# Reshaping a minibinder for a TrpR-like protein

Our target is the TrpR-like protein YerC/YecD from Candidatus Curtissbacteria.

Target sequence: MPQVSRRKLPREIEEKIKASFYEAISVVKGDKESELFLRDLLTPTERVMIPKRLAIAILLSKGWTNSMICSRLNVTNSTVASVVRTFEASEGFKTVIDKLQKNEAWRSLWQDIESLLYRFSLPGRVFIEEGAIKHKLGLKKKTLA

Starting binder: SEGALLWLMYELPKQVVVMVARSPEQARRALNELEETFNRFRRGEISFNEALRQFSATLRKLQ

The two are predicted to dock like this:
Amino acid sequence: MPQVSRRKLPREIEEKIKASFYEAISVVKGDKESELFLRDLLTPTERVMIPKRLAIAILLSKGWTNSMICSRLNVTNSTVASVVRTFEASEGFKTVIDKLQKNEAWRSLWQDIESLLYRFSLPGRVFIEEGAIKHKLGLKKKTLA
Amino acid sequence: SEGALLWLMYELPKQVVVMVARSPEQARRALNELEETFNRFRRGEISFNEALRQFSATLRKLQ
């Protein structure tokens, strides 16, 4: 007796779910609503890693090699490879990045980020300050001294 | 929406501060400045572009 599979959603339903998510992002007004929405939606780990995935895409668009990105952004080869595949298969990153690169304030911020990343590739320099940023990101902090 | 994008761009500069700051004091000052800039944007006191410029100014102090 054949029965309906429960292993995955129909494609039409998946697309409607995606469209509903995009609409939710579009209608969020004000910075407080945006912060609350994203904080409720994302785990603490996702809040750290999702901005890094955007940064990887931006650095790739600026001609950085996978090796440079791994060392300077402190991410794994697997993470960079995943973003490369997504970047090659999608027009969404390219469209957003192209629009942002026309914004002078955004380019200036990214130039400052890049300059700092060029200076620091050694994980040891972050250990002194890691507790402060983990606290601000909502991650648990090791407090034993 | 600008709010969501700015939130994402706020999170990365915080991580950069942790990676590059030379002292706990420098890190705390920079993190507090980033947070104040973001809060001013959230309250509507500054524009998206002005918030980006203030993030940039904060990061330049780490150079």

Every structure and binding effect here is a computer prediction, not a measurement.

## V to A at position 20

We begin in the loop after the binder's first helix, changing V to A at position 20. The valine rests against target L116 and F120. With this substitution, predicted affinity for the target falls sharply. The variant finds no reliable pose, so we can only infer that alanine is too small to cover this hydrophobic patch. The starting binder remains our working design.

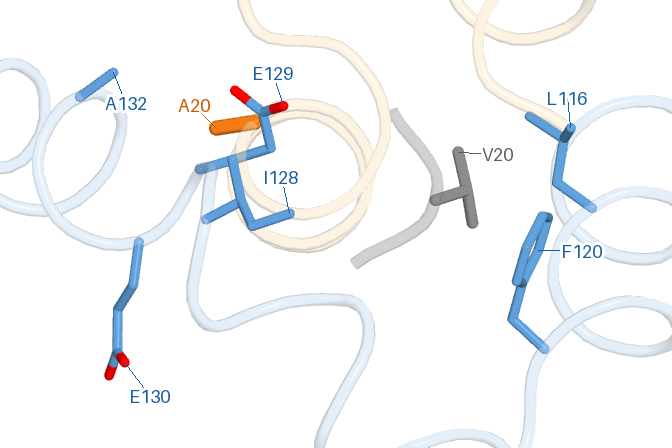
V to A at position 20, overlaid on the earlier pose near target L116 and F120, with the old side chain gray, the new one orange and target residues blue. Each close-up shows one of several predicted models, with close polar atoms joined by dashes; the description keeps to bonds found in a majority of the models.

## R to K at position 42

Next comes R to K at position 42, in the second helix, where arginine forms a salt bridge with target E35. With lysine in place, modelled binding is maintained. Lysine keeps the bridge and also touches target D31, so one positive side chain seems to serve as well as the other. We keep arginine for now.

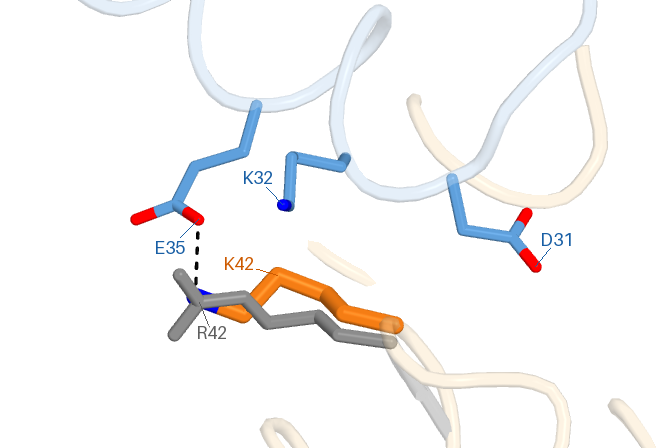
R to K at position 42, beside target D31, K32 and E35.

## L to F at position 12, R to K at position 42

Now we pair that same R to K at position 42 with L to F at position 12, in the first helix. The leucine touches target A55 and W110. Given both substitutions, the binder is predicted to bind better.

Phenylalanine keeps those neighbors and reaches target P51, K52, L73 and I113, while lysine preserves the bridge. Since lysine alone made little difference, the gain probably comes from the ring filling a largely hydrophobic pocket. Both substitutions enter the working design.

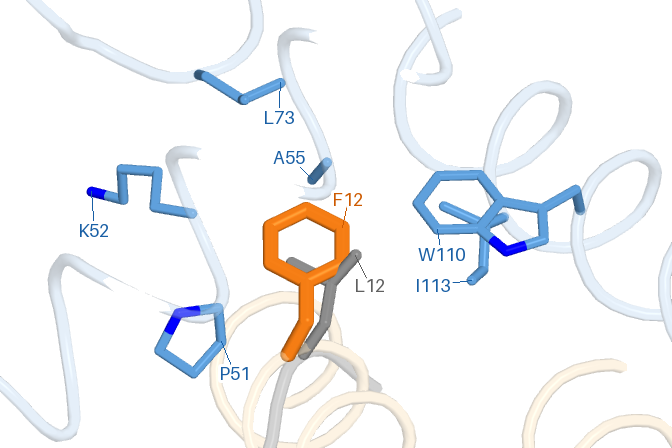
L to F at position 12, among target P51, K52, A55, L73, W110 and I113.

## F to Y at position 12

Staying in that pocket, we try F to Y at position 12, adding a hydroxyl to the ring. The modelled interface is plausibly less stable afterward. Tyrosine retains most of the contacts but loses target L73. Its hydroxyl finds no hydrogen-bond partner on the target, and burying it probably carries a cost. Phenylalanine stays.

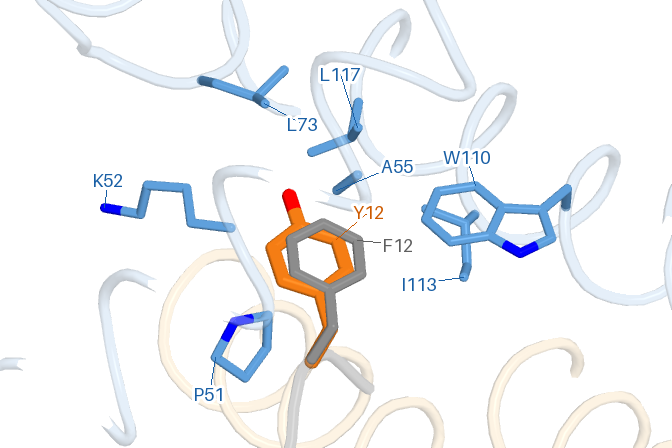
F to Y at position 12, with target A55, L73, W110 and I113 nearby.

## Q to S at position 15, V to L at position 16

This round changes Q to S at position 15 and V to L at position 16, both in the first helix. The glutamine hydrogen-bonds to the backbone of target V48, and the valine lies against target L116 and L117. In this event, affinity is expected to decrease.

Leucine adds target I113, but serine makes no lasting contact, and binder F12 slips off target P51. Serine may be too short to reach the backbone, though the pair doesn't isolate that. We keep neither.

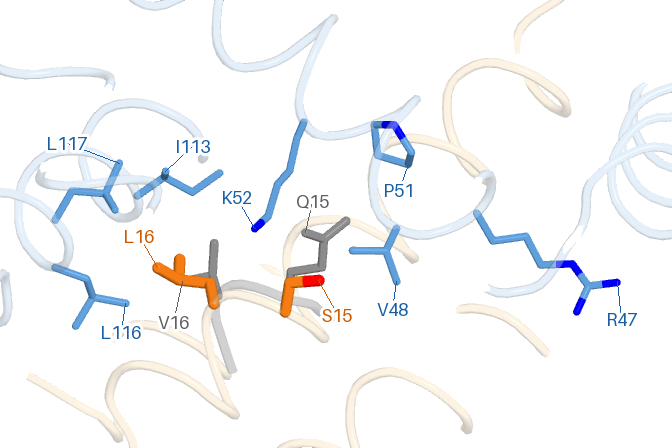
Q to S at position 15 and V to L at position 16, near target V48, I113, L116 and L117.

## W to Y at position 7, R to E at position 29

We turn to W to Y at position 7 and R to E at position 29. The first-helix tryptophan spans target E35, L38, L42 and R47, while the second-helix arginine has no regular partner on the target. With both applied, predicted binding is about the same.

Tyrosine holds only target E35 and L38, and the glutamate stays out of contact. A smaller aromatic seems adequate here, and the working design stands.

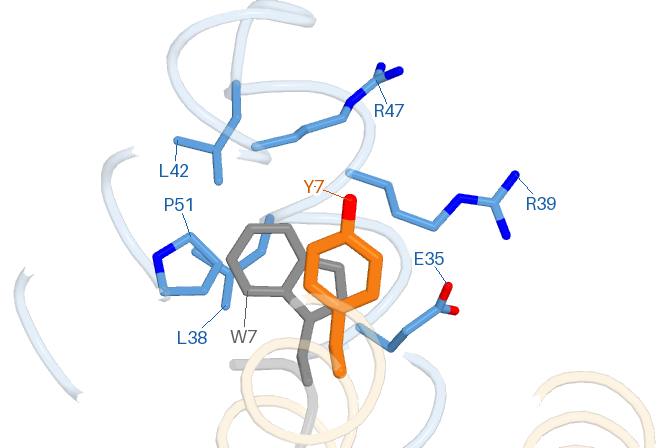
W to Y at position 7, beside target E35, L38, L42 and R47.

## Q to L at position 15, Q to Y at position 63

Here we make Q to L at position 15 and Q to Y at position 63. The first glutamine bonds to the backbone of target V48; the second, at the binder's tip, grazes target D112, S115, L116 and R119. Given these, the binder is predicted to bind worse.

Tyrosine hydrogen-bonds to target D112 and lies against S115 and L116. Leucine touches target K52, but its side chain cannot hydrogen-bond. Both variants lacking Q15 fare worse, which suggests that its bond matters, although each carries a second substitution. Both glutamines stay.

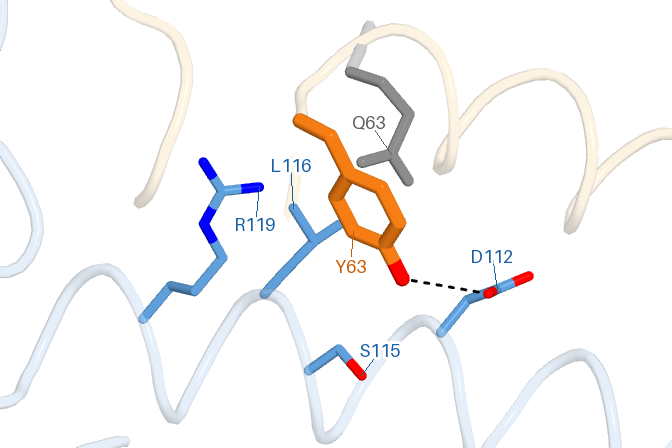
Q to Y at position 63, near target D112, S115, L116 and R119.

## F to N at position 12, R to Q at position 22

Now take F to N at position 12 with R to Q at position 22. The phenylalanine fills the pocket around target W110, and the loop arginine sits near a like charge, target R119. The resulting interface is predicted to be less stable.

Glutamine removes that charge pairing without making a lasting contact. Asparagine bonds to the backbone of target P51 and still touches W110, but gives up the rest of the pocket. The lost packing probably outweighs the polar gains, and we carry neither forward.

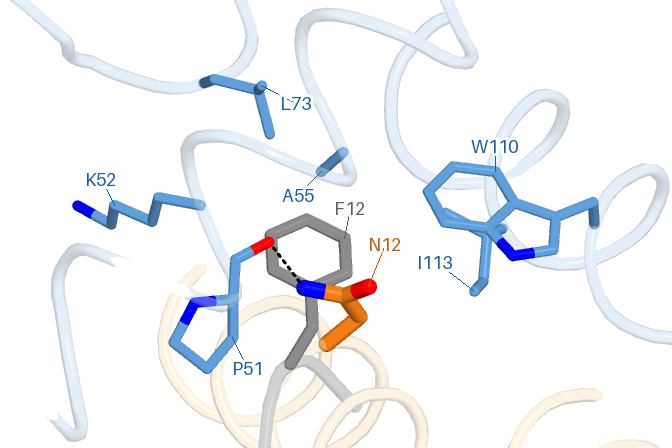
F to N at position 12, among target P51, A55, L73, W110 and I113.

## M to N at position 9, E to G at position 11

In the first helix, we change M to N at position 9 and E to G at position 11. The methionine lies against target W106 and W110, and the glutamate against target P51. With this pair, affinity is expected to drop steeply.

No dependable pose emerges. Asparagine is a poor match for tryptophan surfaces, and glycine tends to loosen helices, so either could be responsible. The working design is unchanged.

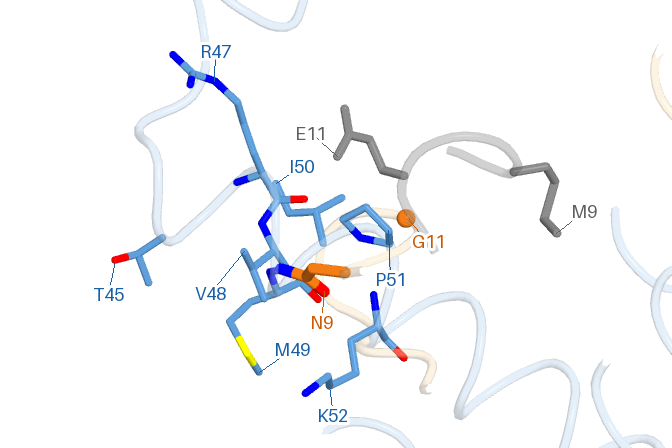
M to N at position 9 and E to G at position 11, overlaid on the earlier pose near target V48, I50, P51 and K52.

## K to R at position 42, S to R at position 56

Next are K to R at position 42 and S to R at position 56. The lysine bridges to target E35; the third-helix serine touches target L109 and hydrogen-bonds to D112. With both arginines, computed binding is maintained.

Binder R42 keeps its bridge, and R56 forms one with target D112. Binder R60 loses its packing against that aspartate, so the new contact may largely replace an old one. We adopt neither.

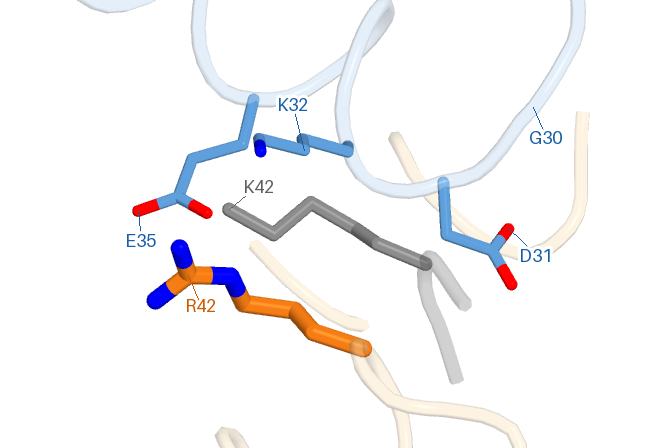
K to R at position 42, beside target D31, K32 and E35.

## K to Y at position 42

What about K to Y at position 42? Besides bridging to target E35, the lysine touches target D31 and K32. Given tyrosine, the binder is expected to bind no differently. The ring rests on target K32 and the bridge disappears, suggesting that this charge pair contributes little. Lysine stays.

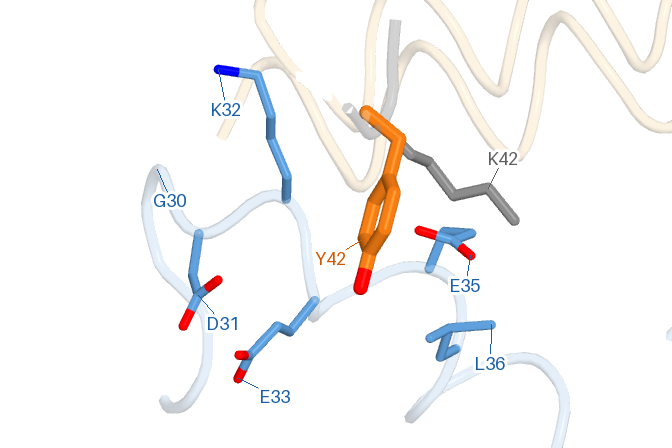
K to Y at position 42, near target D31, K32 and E35.

## P to L at position 13

Back in the first helix, we change P to L at position 13, where proline only brushes target I113. The modelled interface is plausibly more stable as a result.

Leucine settles against target L109 and I113. It also restores a backbone NH that proline lacks, so better packing and a more regular helix may both contribute. It joins the working design.

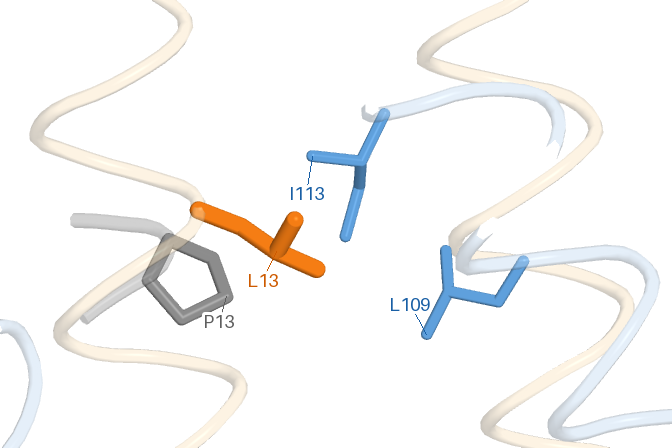
P to L at position 13, beside target L109 and I113.

## K to Y at position 14, V to L at position 16

We now combine K to Y at position 14 with V to L at position 16. The lysine has no lasting target contact, and the valine by now just grazes target L116. In this event, affinity is predicted to stay put.

Tyrosine finds no partner. Leucine reaches target I113 and L117, while binder F12 loses target K52. The added packing brings no evident gain, and we keep neither substitution.

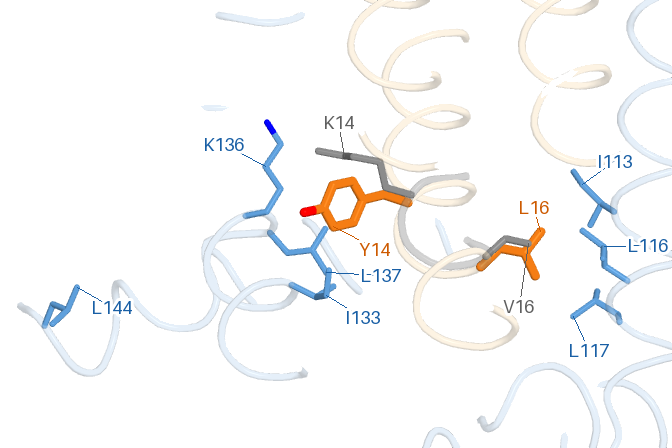
K to Y at position 14 and V to L at position 16, with target I113, L116 and L117 among the residues drawn.

## R to Q at position 43, L to K at position 62

Then come R to Q at position 43 and L to K at position 62. The second-helix arginine makes no regular target contact. The leucine, ending the third helix, touches target L116, and its backbone bonds to target R119. With both applied, modelled binding is preserved.

Neither new residue holds the target, and binder Q63 lets go of target S115 and L116. This end of the binder appears to matter little. The working design stays as it is.

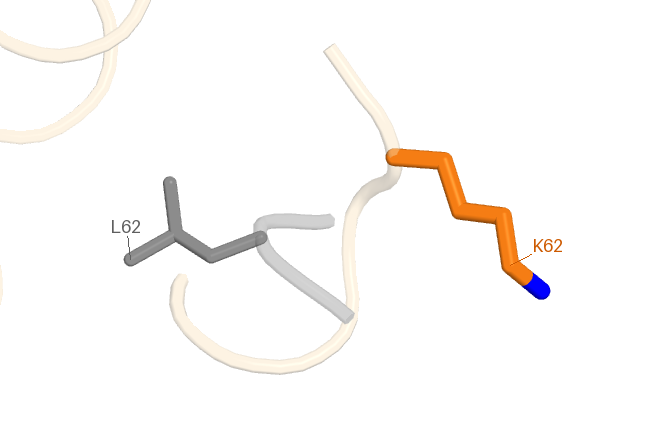
L to K at position 62, with the earlier binder overlaid on the new pose and no target residue near enough to draw.

## A to S at position 4, K to N at position 42

This round makes A to S at position 4 and K to N at position 42. The first-helix alanine skims target S34 and L38, and the lysine bridges to target E35. Given these, the binder is expected to bind about as before.

Serine skims the same residues, and asparagine only brushes target D31, K32 and E35. Again the bridge looks dispensable. Neither substitution is retained.

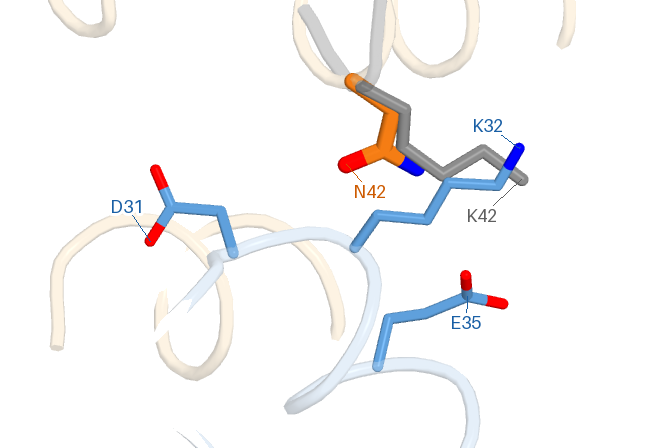
K to N at position 42, near target D31, K32 and E35.

## V to L at position 16, V to P at position 20

We pair V to L at position 16 with V to P at position 20. The first valine grazes target L116, and the second rests on target L116 and F120. After both, the interface is predicted to be more stable.

The pose shifts. Leucine meets target I113, L116, L117 and L122, and proline keeps the valine's partners. Binder F12 also reaches target L122, and binder K14 reaches target F127.

Proline offers more hydrocarbon surface than alanine and may stiffen the loop. But it is never tested alone, and leucine brings no gain in its earlier pairings, so we credit the combination and keep both.

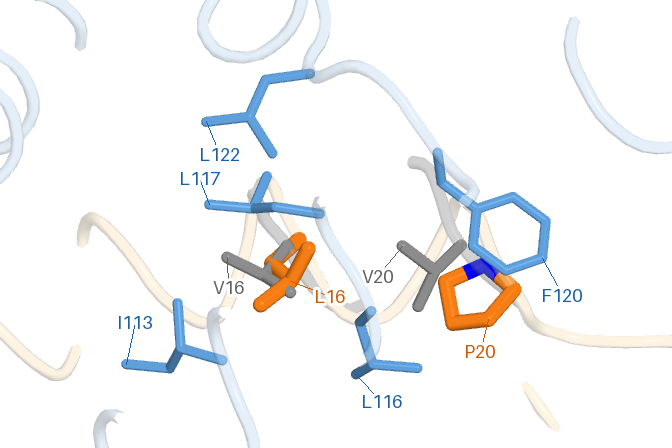
V to L at position 16 and V to P at position 20, among target I113, L116, L117, F120 and L122.

## What this target wants

The best design overall carries F12, L13, L16, P20 and K42. It is predicted to bind far better than the starting binder, with a confidently modelled interface.

Final binder: SEGALLWLMYEFLKQLVVMPARSPEQARRALNELEETFNRFKRGEISFNEALRQFSATLRKLQ

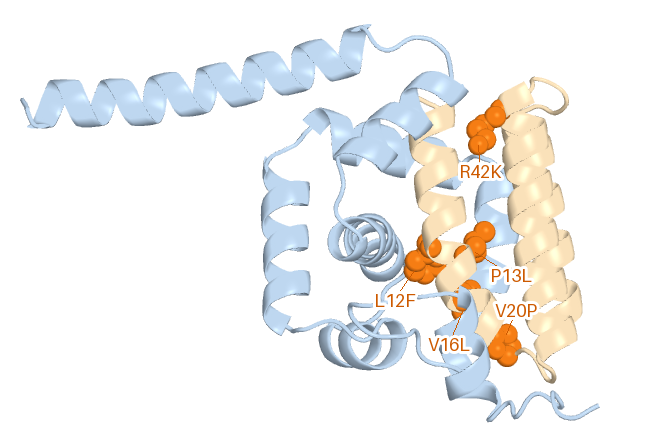
The whole final complex, with the target pale blue, the binder pale orange and side chains that differ from the start as orange spheres.

The predictions favor a hydrophobic face along the binder's first helix and the loop after it. Position 12 prefers phenylalanine in the pocket of target A55, L73, W110 and I113, and position 13 prefers leucine to proline. Leucine at 16 and proline at 20 work together over target L116, L117, F120 and L122. Binder M9, against target W106 and W110, and Q15, bonded to the backbone of target V48, look worth preserving, though the evidence comes from paired substitutions.

In the third helix, binder L52, F55 and L59 extend the hydrophobic face, and R60 bridges to target D112, but none is tested by substitution. Position 7 appears to accept either tryptophan or tyrosine, and positions 42 and 62 seem tolerant.

The predictions argue against polar groups at position 12, alanine at 20, giving up the hydrogen bond at 15, and combining asparagine at 9 with glycine at 11. Above all, they favor well-fitted nonpolar side chains over additional salt bridges.